Interviewer: The target is the intracellular proteinase inhibitor BsuPI domain-containing protein from Paenibacillaceae: MNLDYEAKVVFIPETGKRGERVTMKVDYENVDPSESDRSVLRISEYGIYDVMKKEGDRSFSWSYSIPWEAPLRTYEIEVYVLDAQGNKGPIQSVRYQVSG

The starting minibinder is: NRLNLEGMGDEEARLTFLFYMGHFRRFIREYIEKGPFGGGVSRREFVEILEDVLEVISELDFSIFTERERREIREFFRLVERALRRFRQ

Co-folded model of the target and the binder:
């Protein structure tokens, strides 16, 4: 499967603090709806591999309560689609700061 | 990416590893239950990830943890080892 798509990502709030809840929303552009069965979020350094909630054909969300143990740093967060056969699309990366 | 605790004080390193262990424990259990579709990770990738986890554990300074935490880390180490034995073949 060759997919040439782009992930449009928004965080609410735009930066995080420990003890707060963050929501990430992803809209994939230039992907066939039949190829966007699921979206996976990963923060591989810390073992976070989550299937995102599907909001629409190409739209997904992920919510996470930032624990007090979370390191204060900027995290590299990866997202990608999975098709119905489990084939992985291109990985898209965004950064998210946890500052307090 | 492999967890790097260098440059952290003892309390920060302790909390960072506990955060790491909590998520990797869930990751392993979910993979065992659901397989490659649980997190979009192939069997080969899963093995490689767990080999990195063993390396992180092997480099820990255990003196910064409580006795209860050290027991939890030993149990986690055994979970990782069992998963590796199951999925390398």
């Amino acid at each position: 499967m060759n997919l040439d798509y782009e992930a449009k990502v928004v965080f609410i709030p735009e930066t995080g603090k420990r003890g707060e809840r963050v929501t990430m929303k992803v809209d994939y552009e230039n992907v066939d709806p039949s190829e966007s069965d699921r979206s996976v979020l990963r923060i591989s350094e810390y073992g976070i591999y989550d299937v995102m909630k599907k909001e629409g054909d190409r739209s997904f969300s992920w919510s996470y309560s930032i624990p007090w143990e979370a390191p204060l740093r900027t995290y590299e967060i990866e997202v990608y689609v999975l098709d119905a056969q489990g084939n992985k699309g291109p990985i898209q990366s965004v950064r998210y700061q946890v500052s307090g | 990416n492999r967890l790097n605790l260098e440059g952290m004080g003892d309390e920060e390193a302790r909390l960072t590893f506990l955060f790491y262990m909590g998520h990797f424990r869930r990751f392993i259990r979910e993979y065992i239950e659901k397989g490659p579709f649980g997190g979009g990770v192939s069997r080969r990738e899963f093995v490689e990830i767990l080999e990195d986890v063993l390396e992180v554990i092997s480099e820990l300074d255990f003196s910064i943890f409580t006795e209860r935490e050290r027991r939890e880390i030993r149990e986690f180490f055994r979970l990782v080892e069992r998963a590796l034995r199951r999925f390398r073949q």

Designer: All structures and binding outcomes here come from computed models of the complex, not from measurements.

Interviewer: The binder's loop residue Gly38 only grazes target Val51. Is binding impaired by G38E?

Designer: Not at all; it's predicted to be enhanced, and this becomes the baseline. Glu38 rests against Val51, and its backbone hydrogen-bonds to target Arg38. Having a side chain probably helps the loop settle against these strands.

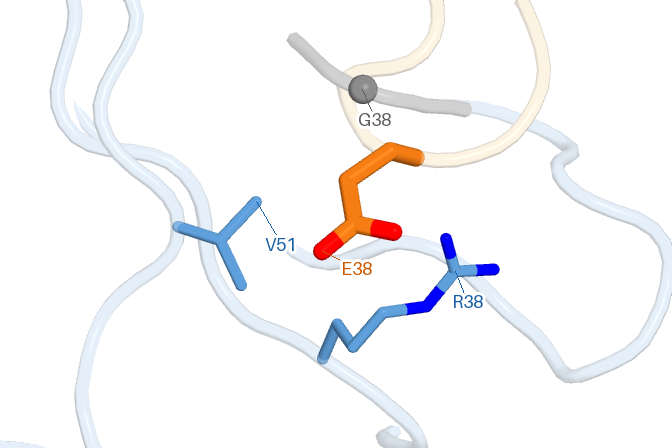
G38E beside target Arg38 and Val51, with the old side chain gray, the new one orange and target residues blue. Dashes in these pictures mark polar contacts in a single prediction; some don't hold up in repeat predictions, and the text doesn't count them.

Interviewer: In the binder's first helix, His23 touches target Ile48 and hydrogen-bonds to Tyr64, while Phe24 lies against target Tyr46 and Gly47. Does H23M+F24P make a better binder?

Designer: No, a far worse one in the prediction. Met23 keeps Ile48 but loses the hydrogen bond, and Pro24 hardly reaches its neighbors on the target. The missing bond could be responsible, as could proline's tendency to disrupt helices.

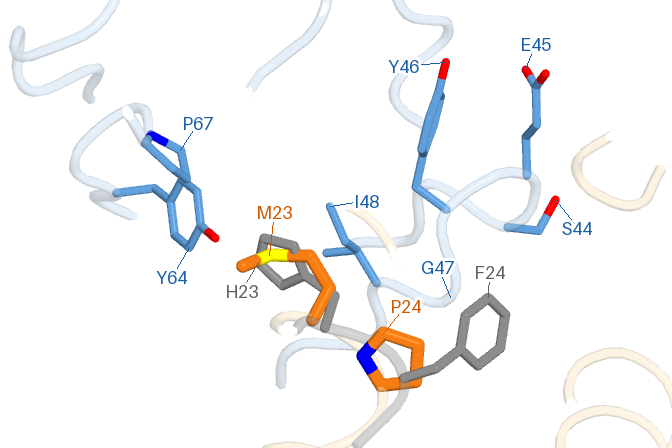
H23M+F24P with target Tyr46, Gly47, Ile48 and Tyr64.

Interviewer: Binder Phe37 contacts target Arg38, Ala84, Gln85 and Gly86, and the backbone of binder Gly39 bonds to target Tyr80. Suppose F37D+G39M were introduced. What would happen to binding?

Designer: Probably little change at all, so the baseline stays. Asp37 gives up the ring's packing but retains a backbone hydrogen bond to Arg38, and Met39 just brushes target Arg38, Tyr49 and Leu82. The ring seems dispensable in this pairing.

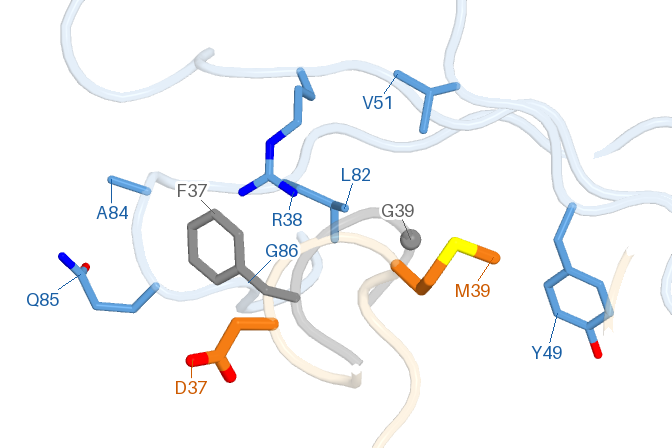
F37D+G39M with target Arg38, Tyr49, Leu82 and Ala84 through Gly86.

Interviewer: Does F24M, replacing the binder's ring against target Tyr46 and Gly47, hurt binding?

Designer: No, predicted binding is essentially unchanged, and the swap isn't kept. Met24 still sits against Gly47, which suggests a flexible hydrophobic side chain can stand in for the ring.

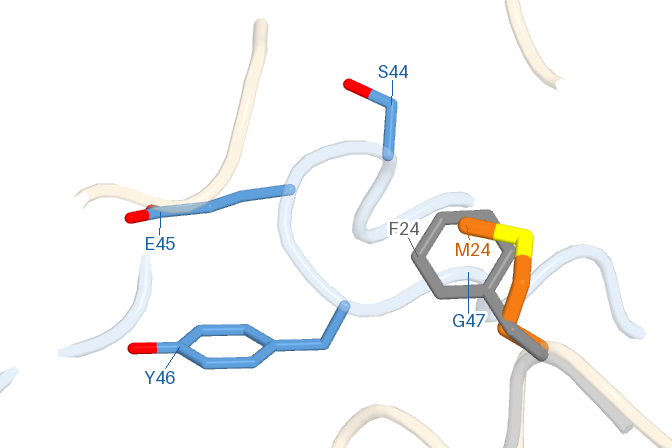
F24M with target Ser44 through Gly47.

Interviewer: Binder Leu18 makes only glancing contact with target Glu69. Is binding impaired by L18K?

Designer: No, it's preserved in the model. Lys18 lies along Glu69 without forming a salt bridge, so an opposite charge nearby apparently adds little. The baseline stands.

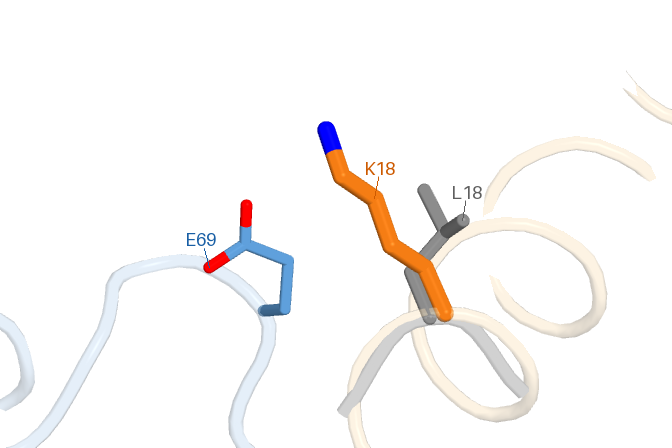
L18K with target Glu69.

Interviewer: Back to binder His23, on target Ile48 and Tyr64, and binder Phe24, on target Tyr46 and Gly47. Does H23N+F24Y improve the binder?

Designer: No, it's predicted to be no different, and isn't adopted. Asn23 hydrogen-bonds to Tyr64 and the Tyr46 backbone, and Tyr24 to the backbone of target Ser44. Binder Glu12 and Arg26 gain salt bridges to target Arg73 and Asp50, while binder Glu38 loses its backbone bond. The contacts don't explain why these gains bring no benefit.

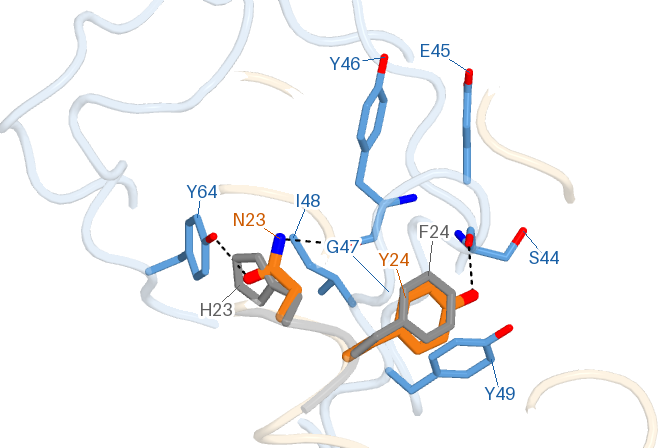
H23N+F24Y with target Ser44 through Tyr49, and Tyr64.

Interviewer: Binder Asn1 skims target Glu45, and binder Phe27 leans on target Tyr49. Suppose the variant is N1V+F27Q. What happens?

Designer: Binding would probably weaken a great deal. Val1 makes only faint contacts. Gln27 hydrogen-bonds to target Asp50 and the Tyr49 backbone, but the binder shifts, taking its Thr16 off target Pro71 and its Phe24 off target Tyr46. Polar bonds may be a poor substitute for the ring's packing, though the swaps aren't separated.

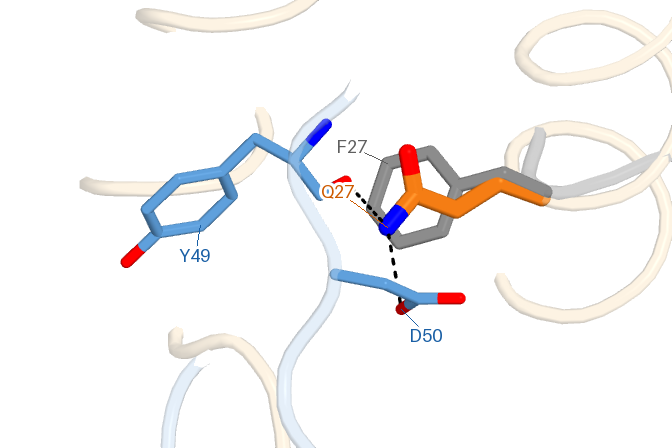
F27Q with target Tyr49 and Asp50, the old binder laid onto the new pose.

Interviewer: Binder His23 meets target Ile48 and Tyr64, and the backbone of binder Gly40 bonds to target Lys88. Does H23W+G40E hurt binding?

Designer: Yes, it hurts predicted binding badly. The binder can't be placed reliably, so there are no new contacts to interpret. Tryptophan may be too bulky, or the loop may need glycine's flexibility.

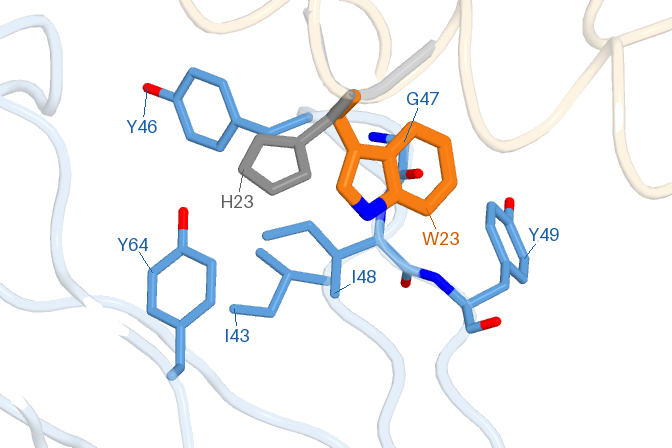
H23W laid onto the earlier design's pose, with target Tyr46, Ile48 and Tyr64.

Interviewer: Is binding impaired by H23Q+F27V, which replaces both that histidine and the binder's ring on target Tyr49?

Designer: Yes, severely, by the prediction. Gln23 lies against target Tyr46 without bonding to Tyr64, and Val27 meets target Gly47 in place of Tyr49. Either loss could matter. Glutamine can form hydrogen bonds, but its length may not suit this site.

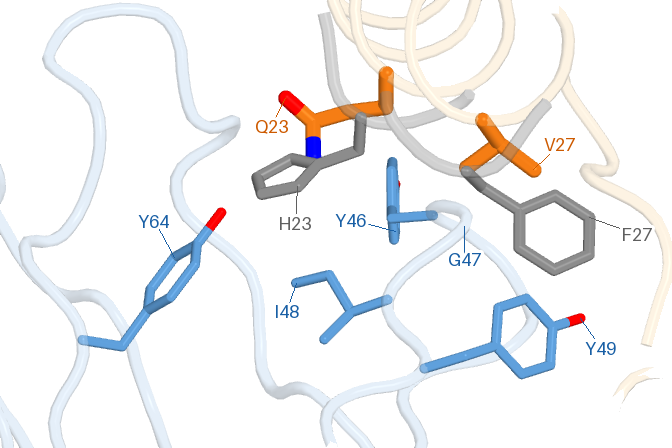
H23Q+F27V with target Tyr46 through Tyr49, and Tyr64.

Interviewer: Take binder Leu18, at the fringe of target Glu69, and binder Phe27, on target Tyr49. Does L18R+F27S make a better binder?

Designer: No, the model gives a much worse one. Arg18 remains marginal, while Ser27 leaves Tyr49 and hydrogen-bonds to the backbone of target Gly47. Since lysine is tolerated at position 18, losing the ring is the likelier cause.

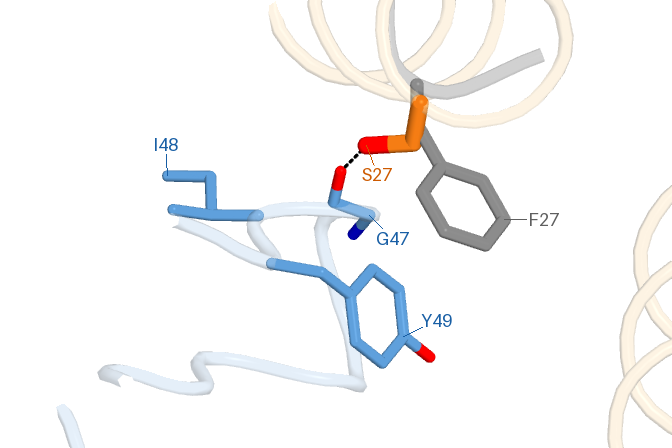
F27S with target Gly47, Ile48 and Tyr49.

Interviewer: Suppose H23M comes alone, replacing the binder's histidine at target Ile48 and Tyr64. What would binding do?

Designer: It's expected to weaken sharply. Met23 nestles against target Tyr46 and Ile48, but the Tyr64 bond is gone, as is binder Glu38's backbone bond. This swap is damaging even without proline beside it, which suggests position 23 needs a well-placed polar group.

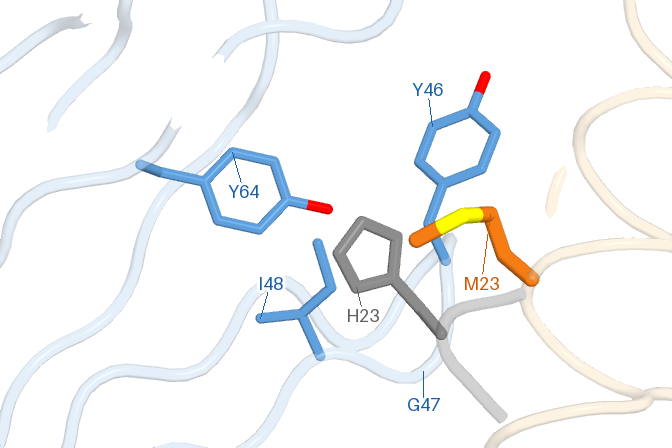
H23M with target Tyr46, Gly47, Ile48 and Tyr64.

Interviewer: The binder's loop residue Val41 also touches target Tyr49. Does V41F hurt binding?

Designer: Yes, the computed loss is large. Phe41 reaches target Val40, Tyr49, Asp50 and Val51, but the pose moves, and binder Thr16, Phe24 and Phe27 come away from target Pro71, Tyr46 and Tyr49, respectively. The larger side chain seems to win its contacts at the first helix's expense.

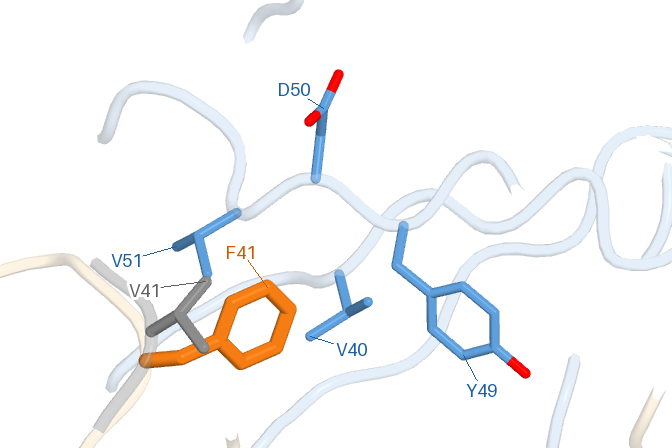
V41F with target Val40, Tyr49, Asp50 and Val51, the old binder laid onto the new pose.

Interviewer: Binder Leu15 rests on target Glu69, and binder Phe37 on target Arg38 and Ala84 through Gly86. Is binding impaired by L15K+F37N?

Designer: Yes, it's predicted to be greatly impaired. Lys15 finds no lasting partner, Asn37 scarcely reaches Arg38, and binder Glu38 and Gly39 lose their backbone bonds. The variant with Asp37 tolerates losing the ring, so the cause may be the missing leucine or a loosened loop.

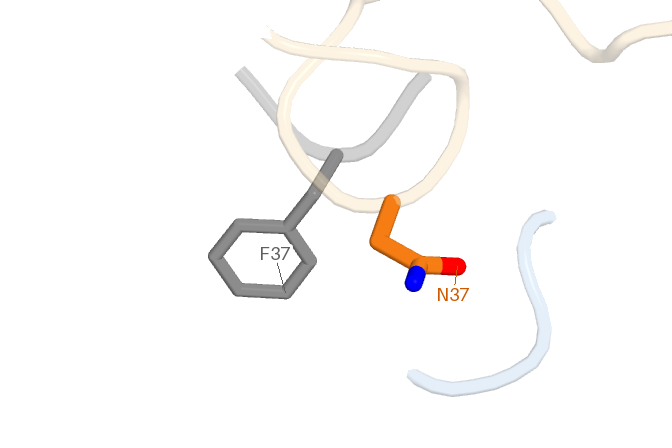
F37N, the old binder laid onto the new pose, with no target residue close enough to be drawn.

Interviewer: Binder His23 still sits at target Ile48 and Tyr64, and Phe24 at target Tyr46 and Gly47. Does H23N+F24M make this a better binder?

Designer: Yes, it does in the prediction, and both swaps join G38E in the baseline. Asn23 bonds to Tyr64 and the Tyr46 backbone while fitting against Gly47 and Ile48. Met24 touches the target only lightly. Binder Asn1 gains a backbone bond with target Glu45, binder Glu12 a salt bridge with target Arg73, and binder Thr16 contact with Tyr46. The binder's loop gives up the bonds from Glu38 to target Arg38 and Gly39 to target Tyr80, plus Val41's contact with target Tyr49.

F24M alone and H23N+F24Y both change little, so the benefit appears to depend on the pairing. Perhaps asparagine's bonds pay off beside a more yielding neighbor.

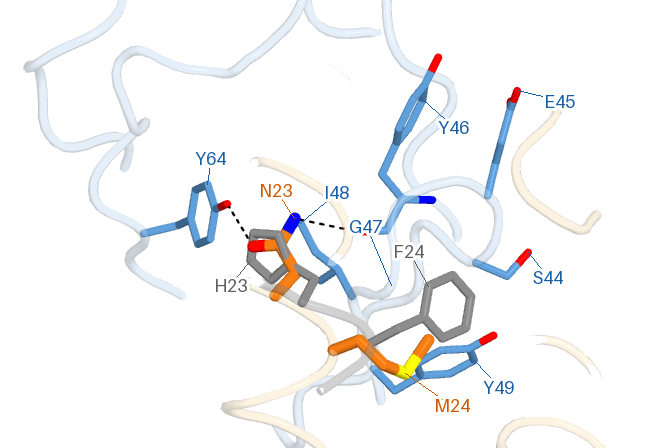
H23N+F24M with target Ser44 through Tyr49, and Tyr64.

Interviewer: Binder Leu3 lies against target Tyr46, and the binder's own Glu45, in its second helix, forms a salt bridge with target Lys88. Suppose L3D+E45W were introduced. What then?

Designer: Binding would probably weaken, so neither is kept. Asp3 has no stable contact, and Trp45 trades the salt bridge for contact with target Arg42. Losing either the hydrophobic packing or the charge pair could account for it.

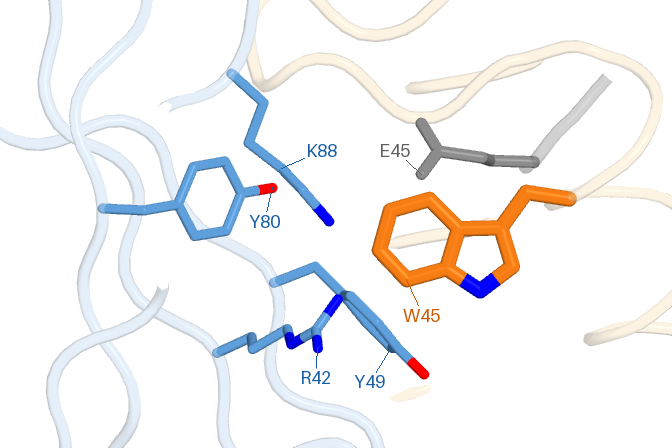
E45W with target Arg42, Tyr49, Tyr80 and Lys88.

Interviewer: Binder Asn1 bonds through its backbone to target Ser44 and Glu45, and binder Arg2 grazes that glutamate. Does N1K+R2H hurt binding?

Designer: No, modelled binding is essentially unchanged, and the baseline stays. Lys1 keeps the Ser44 bond, and His2 remains at the edge of Glu45. These side chains probably matter little because the contact runs mainly through the backbone.

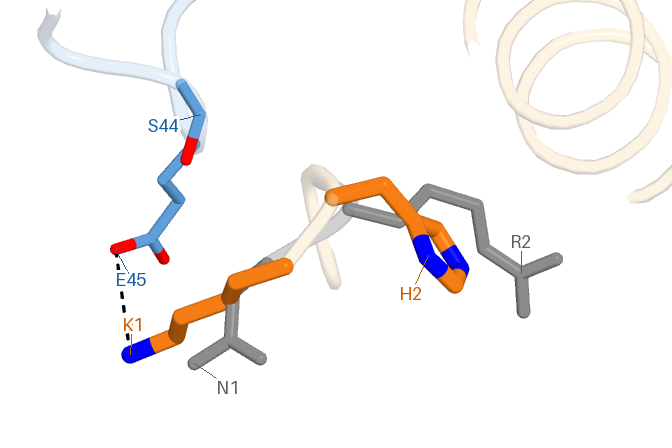
N1K+R2H with target Ser44 and Glu45.

Interviewer: Which design is best overall?

Designer: The one carrying H23N+F24M+G38E, which has a confidently modelled interface and is predicted to bind far better than the start: NRLNLEGMGDEEARLTFLFYMGNMRRFIREYIEKGPFEGGVSRREFVEILEDVLEVISELDFSIFTERERREIREFFRLVERALRRFRQ

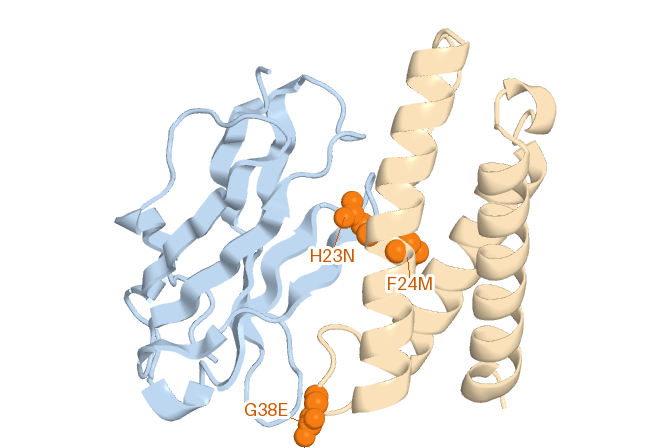
The whole final complex, target pale blue and binder pale orange, with side chains that differ from the start as orange spheres.

Interviewer: What does this target want from a binder?

Designer: The predictions favor a helix laid across target Tyr46 through Tyr49 and the loop around Pro71. Binder Thr16, Phe19 and Tyr20 cover that surface, helped by Leu3. Position 23 does best with a compact polar side chain that bonds to target Tyr64: histidine or, better, asparagine paired with Met24. Position 27 appears to want phenylalanine against target Tyr49, although its replacements all come with another swap.

Around that center, the models favor glutamate over glycine at binder position 38, in a loop whose backbone reaches target Arg38 and Tyr80, and a small residue such as valine at 41. Binder Glu12, Arg26 and Glu45 pair with target Arg73, Asp50 and Lys88, while binder positions 1, 2 and 18 look more forgiving.

The predictions argue against methionine at 23 and phenylalanine at 41. Less directly, they discourage glutamine or tryptophan at 23, small or polar residues at 27, and charges in place of Leu3 or Leu15. Extra contacts are not expected to help if they displace the first helix.